Side-chain substitutions in a minibinder against bile acid 7-alpha dehydratase

This site on bacterial bile acid 7-alpha dehydratase mixes nonpolar side chains with charged groups and loop backbone. A binder must cover the nonpolar surface while compensating any polar groups that it deprives of water.

Target sequence: MDDIEQIKQLKARYFRFMDTRDWESYRTVFTEDVLFDVRGGAEATRPGTVYDEPALTGRDAAVELISKSMLGMVSAHQGFLPEIEILSSDEARGTWAMTDVLRAVADAPFRTMRGYGHYHETYRRVGGEWKIATLRLTRLLVDVE

Starting minibinder, 63 residues: MTPEEDDEQLARDLALAEELRAYIAKLERQGLGNYPPFGPWGIAQSYLDQVEREIAEIRRRKQ

This is the structural model for those sequences.
């Protein structure tokens, strides 16, 4: 399997493990020192909002953030039409169109969030396997009901 | 919309806004505020912004 196909399968595992709450497997998609930046997810939902928090660094911090964010929610995250560039034997980058649907299970004053945007990622080969080294989410729009 | 429909929608929106504010405050007390934007705090903030815009629009129509 070539490097581009391996990276596509890596991103497929990212989505599946997150949405099935398989956090032990989910952490394996990242480098130990991953830069995890989902701050851009709010820009389209709150125009003019300035988030003063830094992007997260570290696999444990990224998994903790996502797993806590998914509590009380069902989710479907999907990516499409990747533009992937192999930069060297152990470095690559990719941009993915993406959608997500998050639905509250109970005890929330909202039901569903639908997001549309892009993942901007870099990948590094570690121990013969491609891993996500940086991940930045940007939004084009978000609908809440 | 008729004036009666506006009154009903305004009442629903005011109640929802209050519920959203209480929920946001609860999350902030639990240390779950402000990040990530697609978590419960961020979703509730976005919904509150939507509802407040609708309230303002209804109030303009009633002037």
């Amino acid at each position: 399997m070539d490097d581009i196909e391996q990276i596509k399968q890596l991103k497929a595992r990212y989505f599946r493990f997150m949405d099935t709450r398989d956090w032990e497997s989910y952490r394996t998609v990242f480098t130990e020192d991953v830069l995890f930046d989902v701050r851009g997810g709010a820009e389209a939902t709150r125009p003019g909002t300035v988030y003063d928090e830094p992007a997260l660094t570290g696999r444990d911090a990224a998994v903790e953030l996502i797993s806590k964010s998914m509590l009380g929610m069902v989710s479907a995250h999907q990516g499409f039409l990747p533009e992937i560039e192999i930069l060297s034997s152990d470095e690559a980058r990719g941009t993915w169109a993406m959608t997500d649907v998050l639905r509250a299970v109970a005890d929330a004053p909202f039901r569903t969030m639908r997001g549309y945007g892009h993942y901007h990622e870099t990948y590094r080969r570690v121990g013969g396997e491609w891993k996500i080294a940086t991940l930045r989410l940007t939004r084009l729009l978000v609908d809440v009901e | 919309m008729t004036p009666e429909e506006d009154d009903e929608q305004l009442a629903r929106d005011l109640a929802l806004a209050e519920e959203l504010r209480a929920y946001i405050a609860k999350l902030e007390r639990q240390g779950l505020g402000n990040y990530p934007p697609f978590g419960p705090w961020g979703i509730a903030q976005s919904y509150l912004d939507q509802v407040e815009r609708e309230i303002a629009e209804i109030r303009r129509r009633k002037q």

All structures and changes in binding described here were computed rather than measured. Each trial modified the current lead, the best design up to that point, and was compared with it. Residues belong to the binder unless assigned to the target.

Trial 1. Y47I, D49Y and Q50Y altered the second helix. Tyr47 had touched target Pro109, Phe110, Val144 and Glu145, Asp49 had formed a salt bridge with target Arg46, and Gln50 had hydrogen-bonded to the target's Val144 backbone. Predicted affinity decreased. Ile47 retained only target Phe110 and Val144, and the new tyrosines' bonds to the target backbone at Pro47 and Thr45 apparently did not repay the losses.

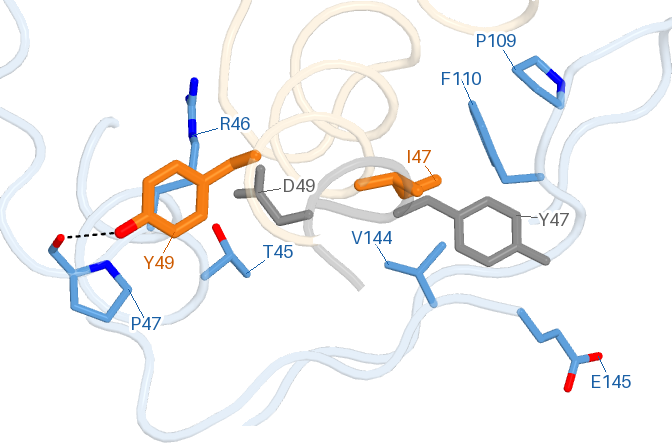
Y47I and D49Y near target Arg46, Phe110 and Val144, with old side chains gray, new ones orange and target residues blue. Here and below, any dashes link polar atoms that lie close in one sampled model; a bond that most other predictions lack is treated as absent in the text.

Trial 2. Y23L replaced a first-helix ring lying against target Ala108, Pro109 and Phe110, while Q45D replaced a hydrogen-bond partner of target Arg46. The pair was predicted to be very harmful. No reliable binding pose emerged, so contacts could not explain the loss.

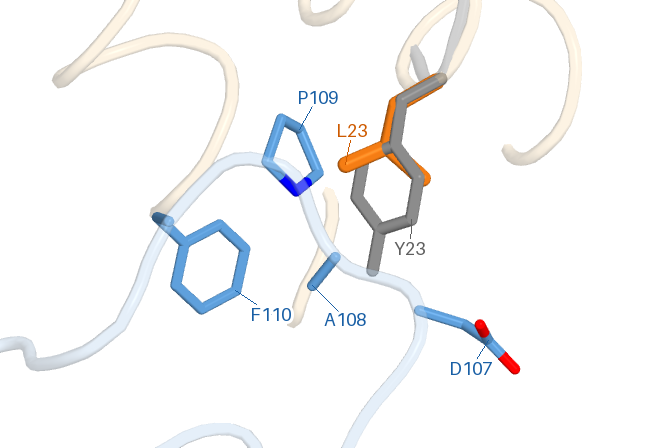
Y23L, overlaid on the earlier pose, beside target Ala108, Pro109 and Phe110.

Trial 3. P40V, I43V and A44T changed the start of the second helix, where Pro40 met target Ser69, Ile43 met target Phe110, Met113 and Val144, and Ala44 shared that phenylalanine. Predicted affinity decreased sharply. The binder could not be placed with confidence; shortening Ile43 or adding β-branched residues to the helix may have contributed.

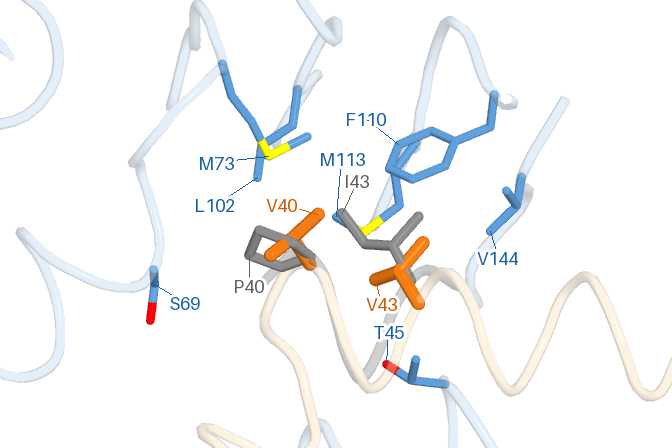
I43V and P40V near target Ser69, Phe110 and Met113.

Trial 4. P40Y and S46D replaced the proline against target Ser69 and a serine hydrogen-bonded to target Thr45. Predicted affinity increased, and this variant became the current lead. Tyr40 lay among target residues including Met73, Ala104 and Phe110, hydrogen-bonding to the target backbone at Gly72, Val105 and Ala106. Asp46 kept the bond to target Thr45 and added a salt bridge to target Arg46. Either could have helped, with tyrosine seemingly suited to a nonpolar recess edged by polar backbone.

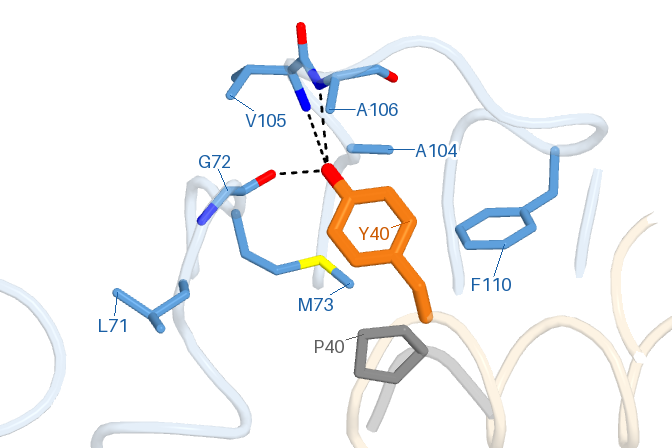
P40Y among target Gly72, Met73, Val105, Ala106 and Phe110.

Trial 5. Y35P removed a loop ring then resting on target Arg39 and Tyr51, and D46T replaced the aspartate contacting target Thr45, Arg46 and Val142. The combination was predicted to be helpful and was carried forward. Pro35 made no persistent contact, whereas Thr46 touched target Ala42 and Val144 and bonded to the former's backbone. Proline may have stiffened the loop, and threonine may have been easier to bury than a carboxylate.

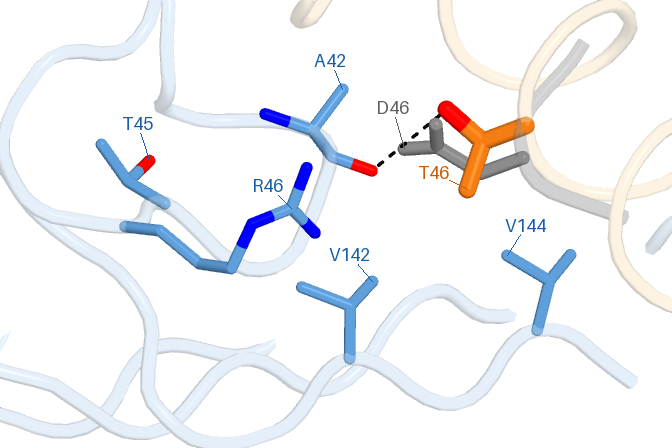
D46T near target Ala42, Thr45, Arg46 and Val144.

Trial 6. G39P and G42Y replaced glycines that grazed target Ser69 and Met73, and target Ala42, respectively; Y40F removed the hydroxyl bonded to the target's loops. Predicted affinity decreased. The pose shifted, and although Pro39 packed more closely and Tyr42 bonded to target Arg139, Phe40 made no backbone hydrogen bonds. Their loss, or crowding where the glycines had been, could account for the result.

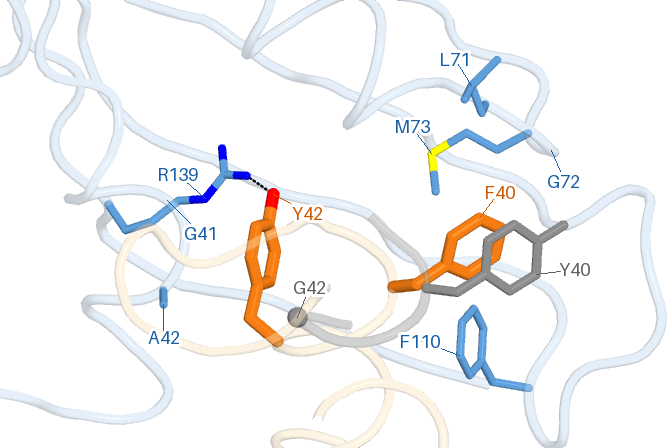
Y40F and G42Y near target Ala42, Gly72, Met73 and Arg139.

Trial 7. Y23M, N34H and P37D were combined. Tyr23 had covered target Ala108 and Pro109, Asn34 had lacked a stable partner, and Pro37 had touched target Arg39. A large decrease in predicted affinity followed. Without a dependable pose, the cause remained unresolved, although trial 2 had also removed the ring at position 23.

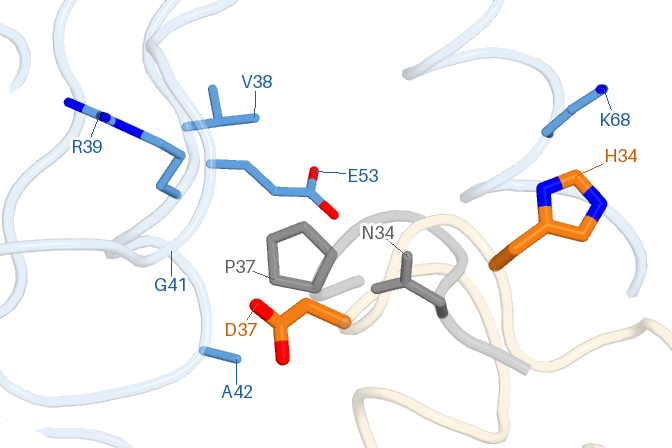
P37D and N34H, overlaid on the earlier pose, near target Val38, Arg39 and Lys68.

Trial 8. N34I and Q45L changed residues then lacking persistent contacts, and P36S replaced a loop proline against target Leu65 and Ser69. Predicted affinity increased, and all three were retained. Ile34 reached target Lys68 and Ser69, while Ser36 stayed against target Leu65 and hydrogen-bonded to target Ser69. Leu45 found no partner, suggesting that the gain came from the loop's fit along this target helix.

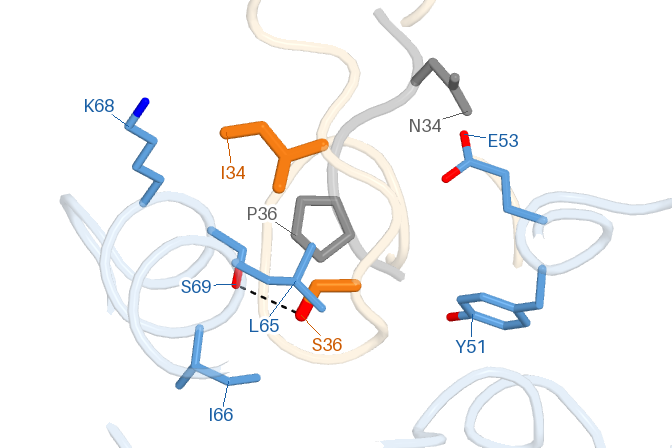
P36S and N34I beside target Leu65, Lys68 and Ser69.

Trial 9. I43W enlarged the side chain against target Phe110, Met113 and Val144, and D49Y replaced an aspartate that by now only brushed target Glu43. Together they were predicted to be strongly harmful. Trp43 gained target Met73, Leu102 and Thr112 but lost Val144, and Tyr49 lay along target Thr45 to Pro47. The indole may have been too bulky to fit well, despite its added contacts.

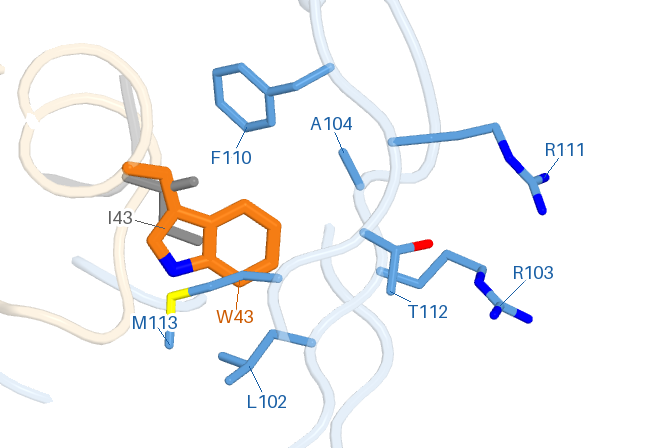
I43W among target Leu102, Phe110, Thr112 and Met113.

Trial 10. S36N and Y40F altered the serine bonded to target Ser69 and the tyrosine bonded to target Gly72, Val105 and Ala106. Predicted affinity decreased greatly. Asn36 preserved the serine's contacts and Phe40 preserved the ring packing, but the bonds to the target backbone disappeared. This pointed to the tyrosine hydroxyl, although S36N could also have disturbed the loop, where neighboring contacts were lost.

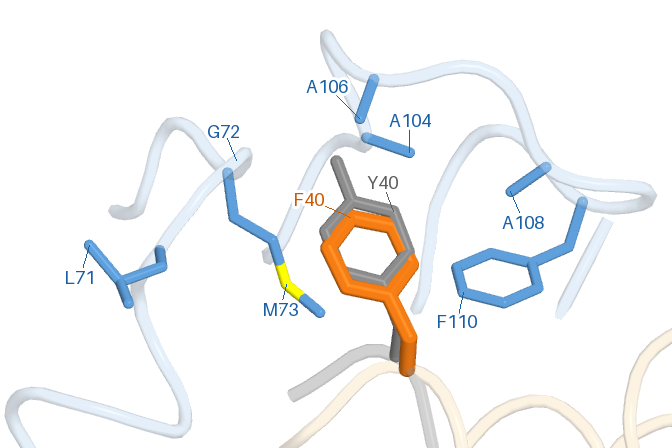
Y40F beside target Gly72, Met73, Ala106 and Phe110.

Trial 11. P37L and G39L placed leucines where proline had met target Val38 and Gly41 and glycine had skimmed target Ser69. The pair was predicted to be harmful. In a shifted pose, Leu37 touched target Leu65 and Leu39 touched target Ser69, Met73 and Leu102. Ile34 and Pro35 lost their contacts with the target helix, suggesting that the added bulk displaced the loop.

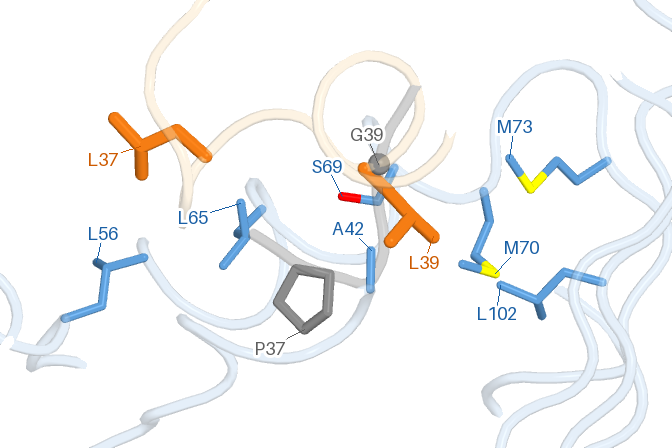
P37L and G39L near target Leu65, Ser69 and Met73, with the old binder overlaid on the new pose.

Trial 12. P37S, F38Q and I43A replaced nonpolar residues. Phe38 had occupied a pocket of target Met18, Ile66, Met70, His77, Leu102 and Leu137; Pro37 had met target Val38 and Gly41, and Ile43 target Phe110, Met113 and Val144. Predicted affinity decreased. Ser37 hydrogen-bonded to target Val38, Gly40 and Arg139, and Gln38 to target His77 and Ser69. These bonds probably could not offset the reduced packing of Gln38 and Ala43.

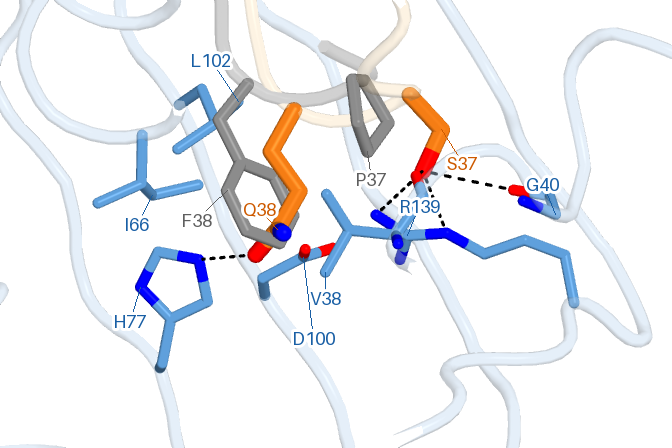
F38Q and P37S near target Val38, Ile66, His77 and Arg139.

Trial 13. P37L again replaced the proline against target Val38 and Gly41, while Y47E removed a ring from target Phe110 and Val144. The predicted loss of affinity was large. Leu37 gained contacts, including a backbone hydrogen bond with target Val38, but Glu47 kept only target Val144. A carboxylate was probably a poor replacement on this nonpolar patch.

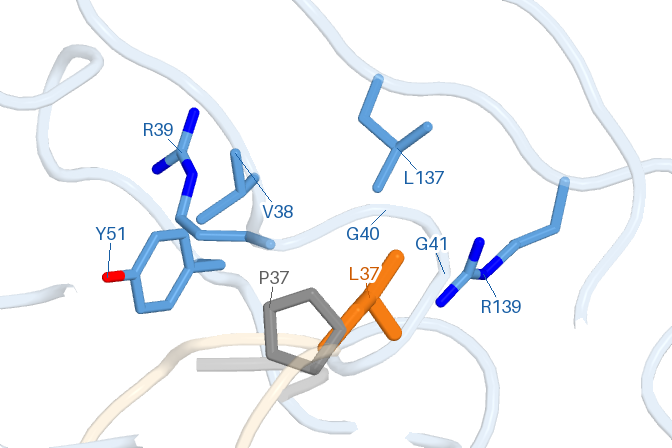
P37L near target Val38, Arg39, Leu137 and Arg139.

Trial 14. I34N, W41P and Q63A changed the isoleucine against target Lys68 and Ser69, a tryptophan against target Val50, and the unengaged terminal glutamine. Predicted affinity decreased steeply. None of the replacements held a stable target contact. Lost nonpolar packing was a plausible cause, as was distortion of the second helix by proline.

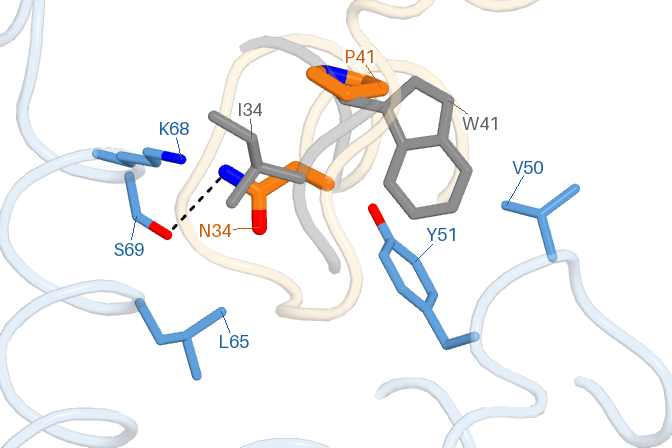
I34N and W41P near target Val50, Lys68 and Ser69.

Trial 15. P35V replaced a proline touching target Glu53 and Leu65, F38S shortened the pocket-filling residue, and Y40F removed the backbone-binding hydroxyl. The set was predicted to be very harmful. Val35 met target Tyr51, Ser38 scarcely reached the pocket walls, and Phe40 lacked the hydrogen bonds. Both aromatic anchors were probably weakened at once.

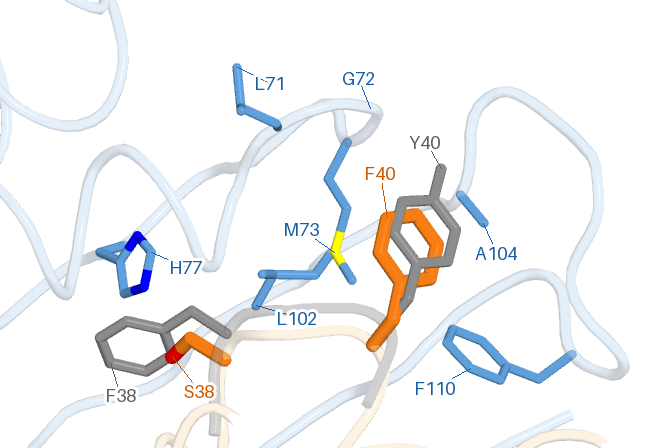
Y40F and F38S near target Gly72, His77, Leu102 and Phe110.

Trial 16. Y23F altered the ring on target Ala108 and Pro109, and S36Y enlarged the residue contacting target Leu65 and Ser69. Predicted affinity decreased. Phe23 kept its contacts, whereas Tyr36 lost the bond to target Ser69, and Phe38 lost target His77 and Leu102. Bulk at position 36 therefore seemed the likelier cause.

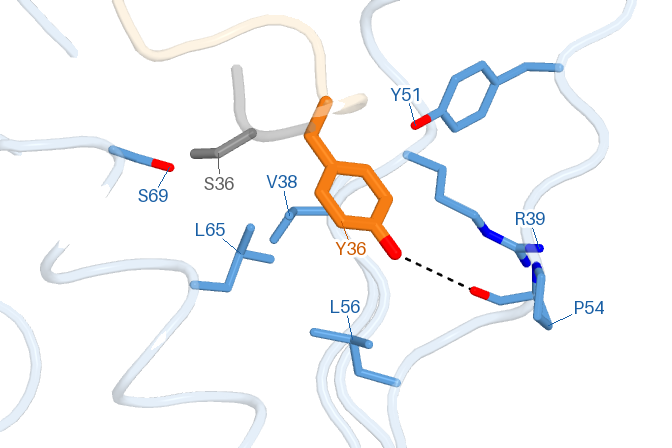
S36Y near target Val38, Leu65 and Ser69.

Trial 17. I34D, P37I and Y40F changed the isoleucine on target Lys68 and Ser69, the proline on target Val38 and Gly41, and the tyrosine bonded to the target's loops. They were predicted to be harmful. The pose shifted, bringing Ile37 against the target helix, while Asp34 only grazed target Leu65. The new packing apparently fell short of replacing the Ile34 contacts and the hydrogen bonds of Ser36 and Tyr40.

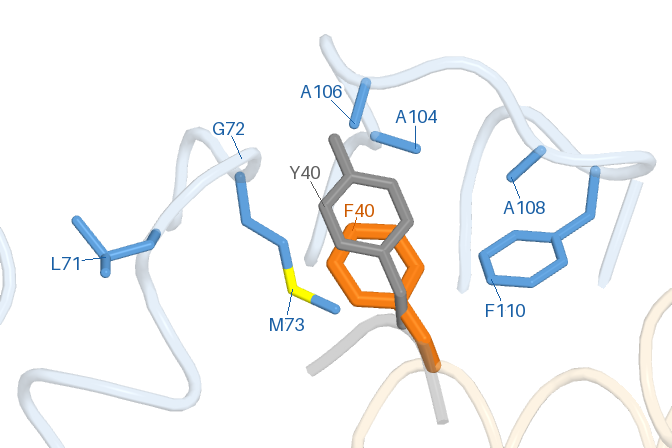
Y40F among target Gly72, Met73, Ala104 and Phe110.

Trial 18. L45V, D49Y and Q50S altered the interface's edge, where Leu45 had no lasting contact, Asp49 brushed target Glu43, and Gln50 brushed target Val142 to Val144. Predicted affinity increased, making this the current lead. None of the new residues engaged the target steadily, although Thr46 gained packing against target Ala42. The contacts did not clearly explain the improvement.

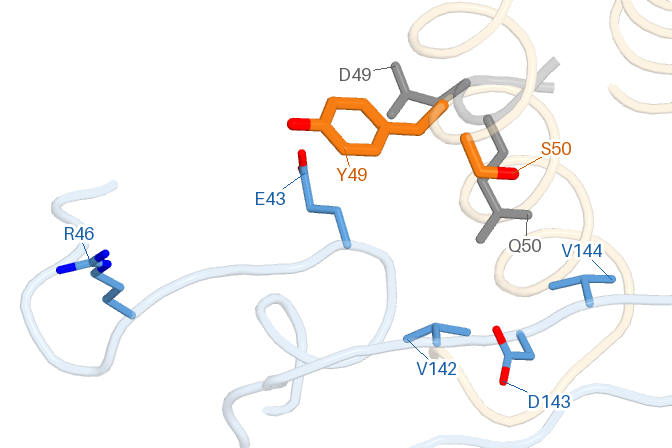
D49Y and Q50S near target Glu43, Arg46 and Val144.

Trial 19. E19D shortened a first-helix residue against target Pro109, F38Q replaced the ring in the pocket, and A44M enlarged an alanine just reaching target Phe110. Predicted affinity decreased substantially. No trustworthy pose was obtained, but the outcome was consistent with the earlier losses involving polar residues at position 38.

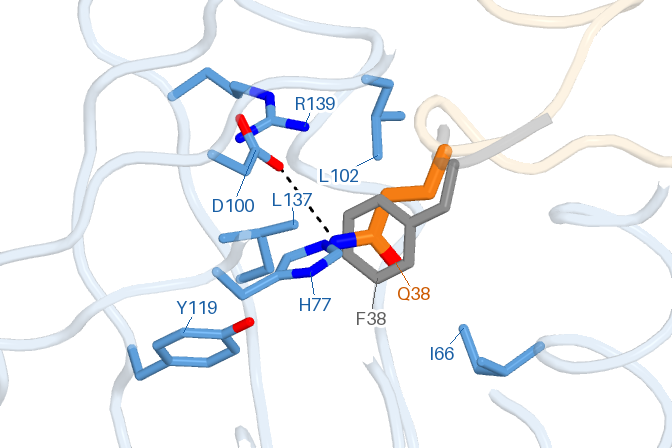
F38Q near target Ile66, His77, Leu102 and Leu137.

The best design came from trial 18, with predicted affinity far above that of the start. It carried N34I, Y35P, P36S, P40Y, Q45V, S46T, D49Y and Q50S, and its interface was modelled with confidence.

Final sequence: MTPEEDDEQLARDLALAEELRAYIAKLERQGLGIPSPFGYWGIAVTYLYSVEREIAEIRRRKQ

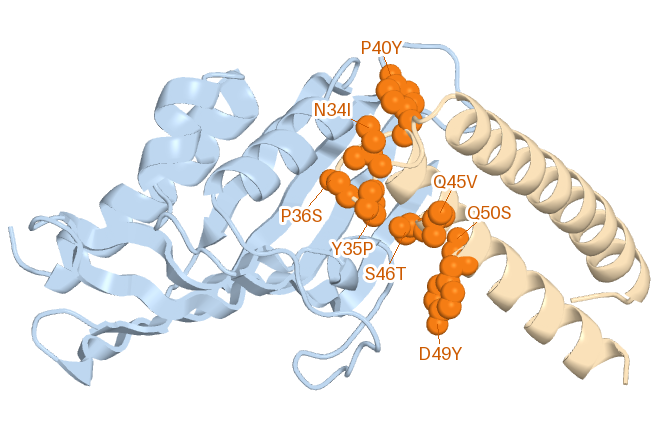
The final complex, with the target pale blue, the binder pale orange and side chains differing from the start as orange spheres.

The predictions favored two aromatic anchors: Phe38 in the largely nonpolar pocket, and Tyr40 with its hydroxyl bonded to the target's loop backbone. Around them, they favored a nonpolar Ile34 and a small, hydrogen-bonding Ser36 along the target helix, prolines at 35 and 37, glycine at 39, and a compact, neutral Thr46. The patch around target Pro109, Phe110 and Val144 was best served by rings at 23 and 47 and a medium-sized aliphatic residue at 43.

Because substitutions were always combined, these individual preferences remained inferences. Overall, the predictions argued against polar residues at 34 or 38, removal of the Tyr40 hydroxyl, charge at 47, and added bulk at 36, 37, 39 or 43, even where that bulk created new contacts.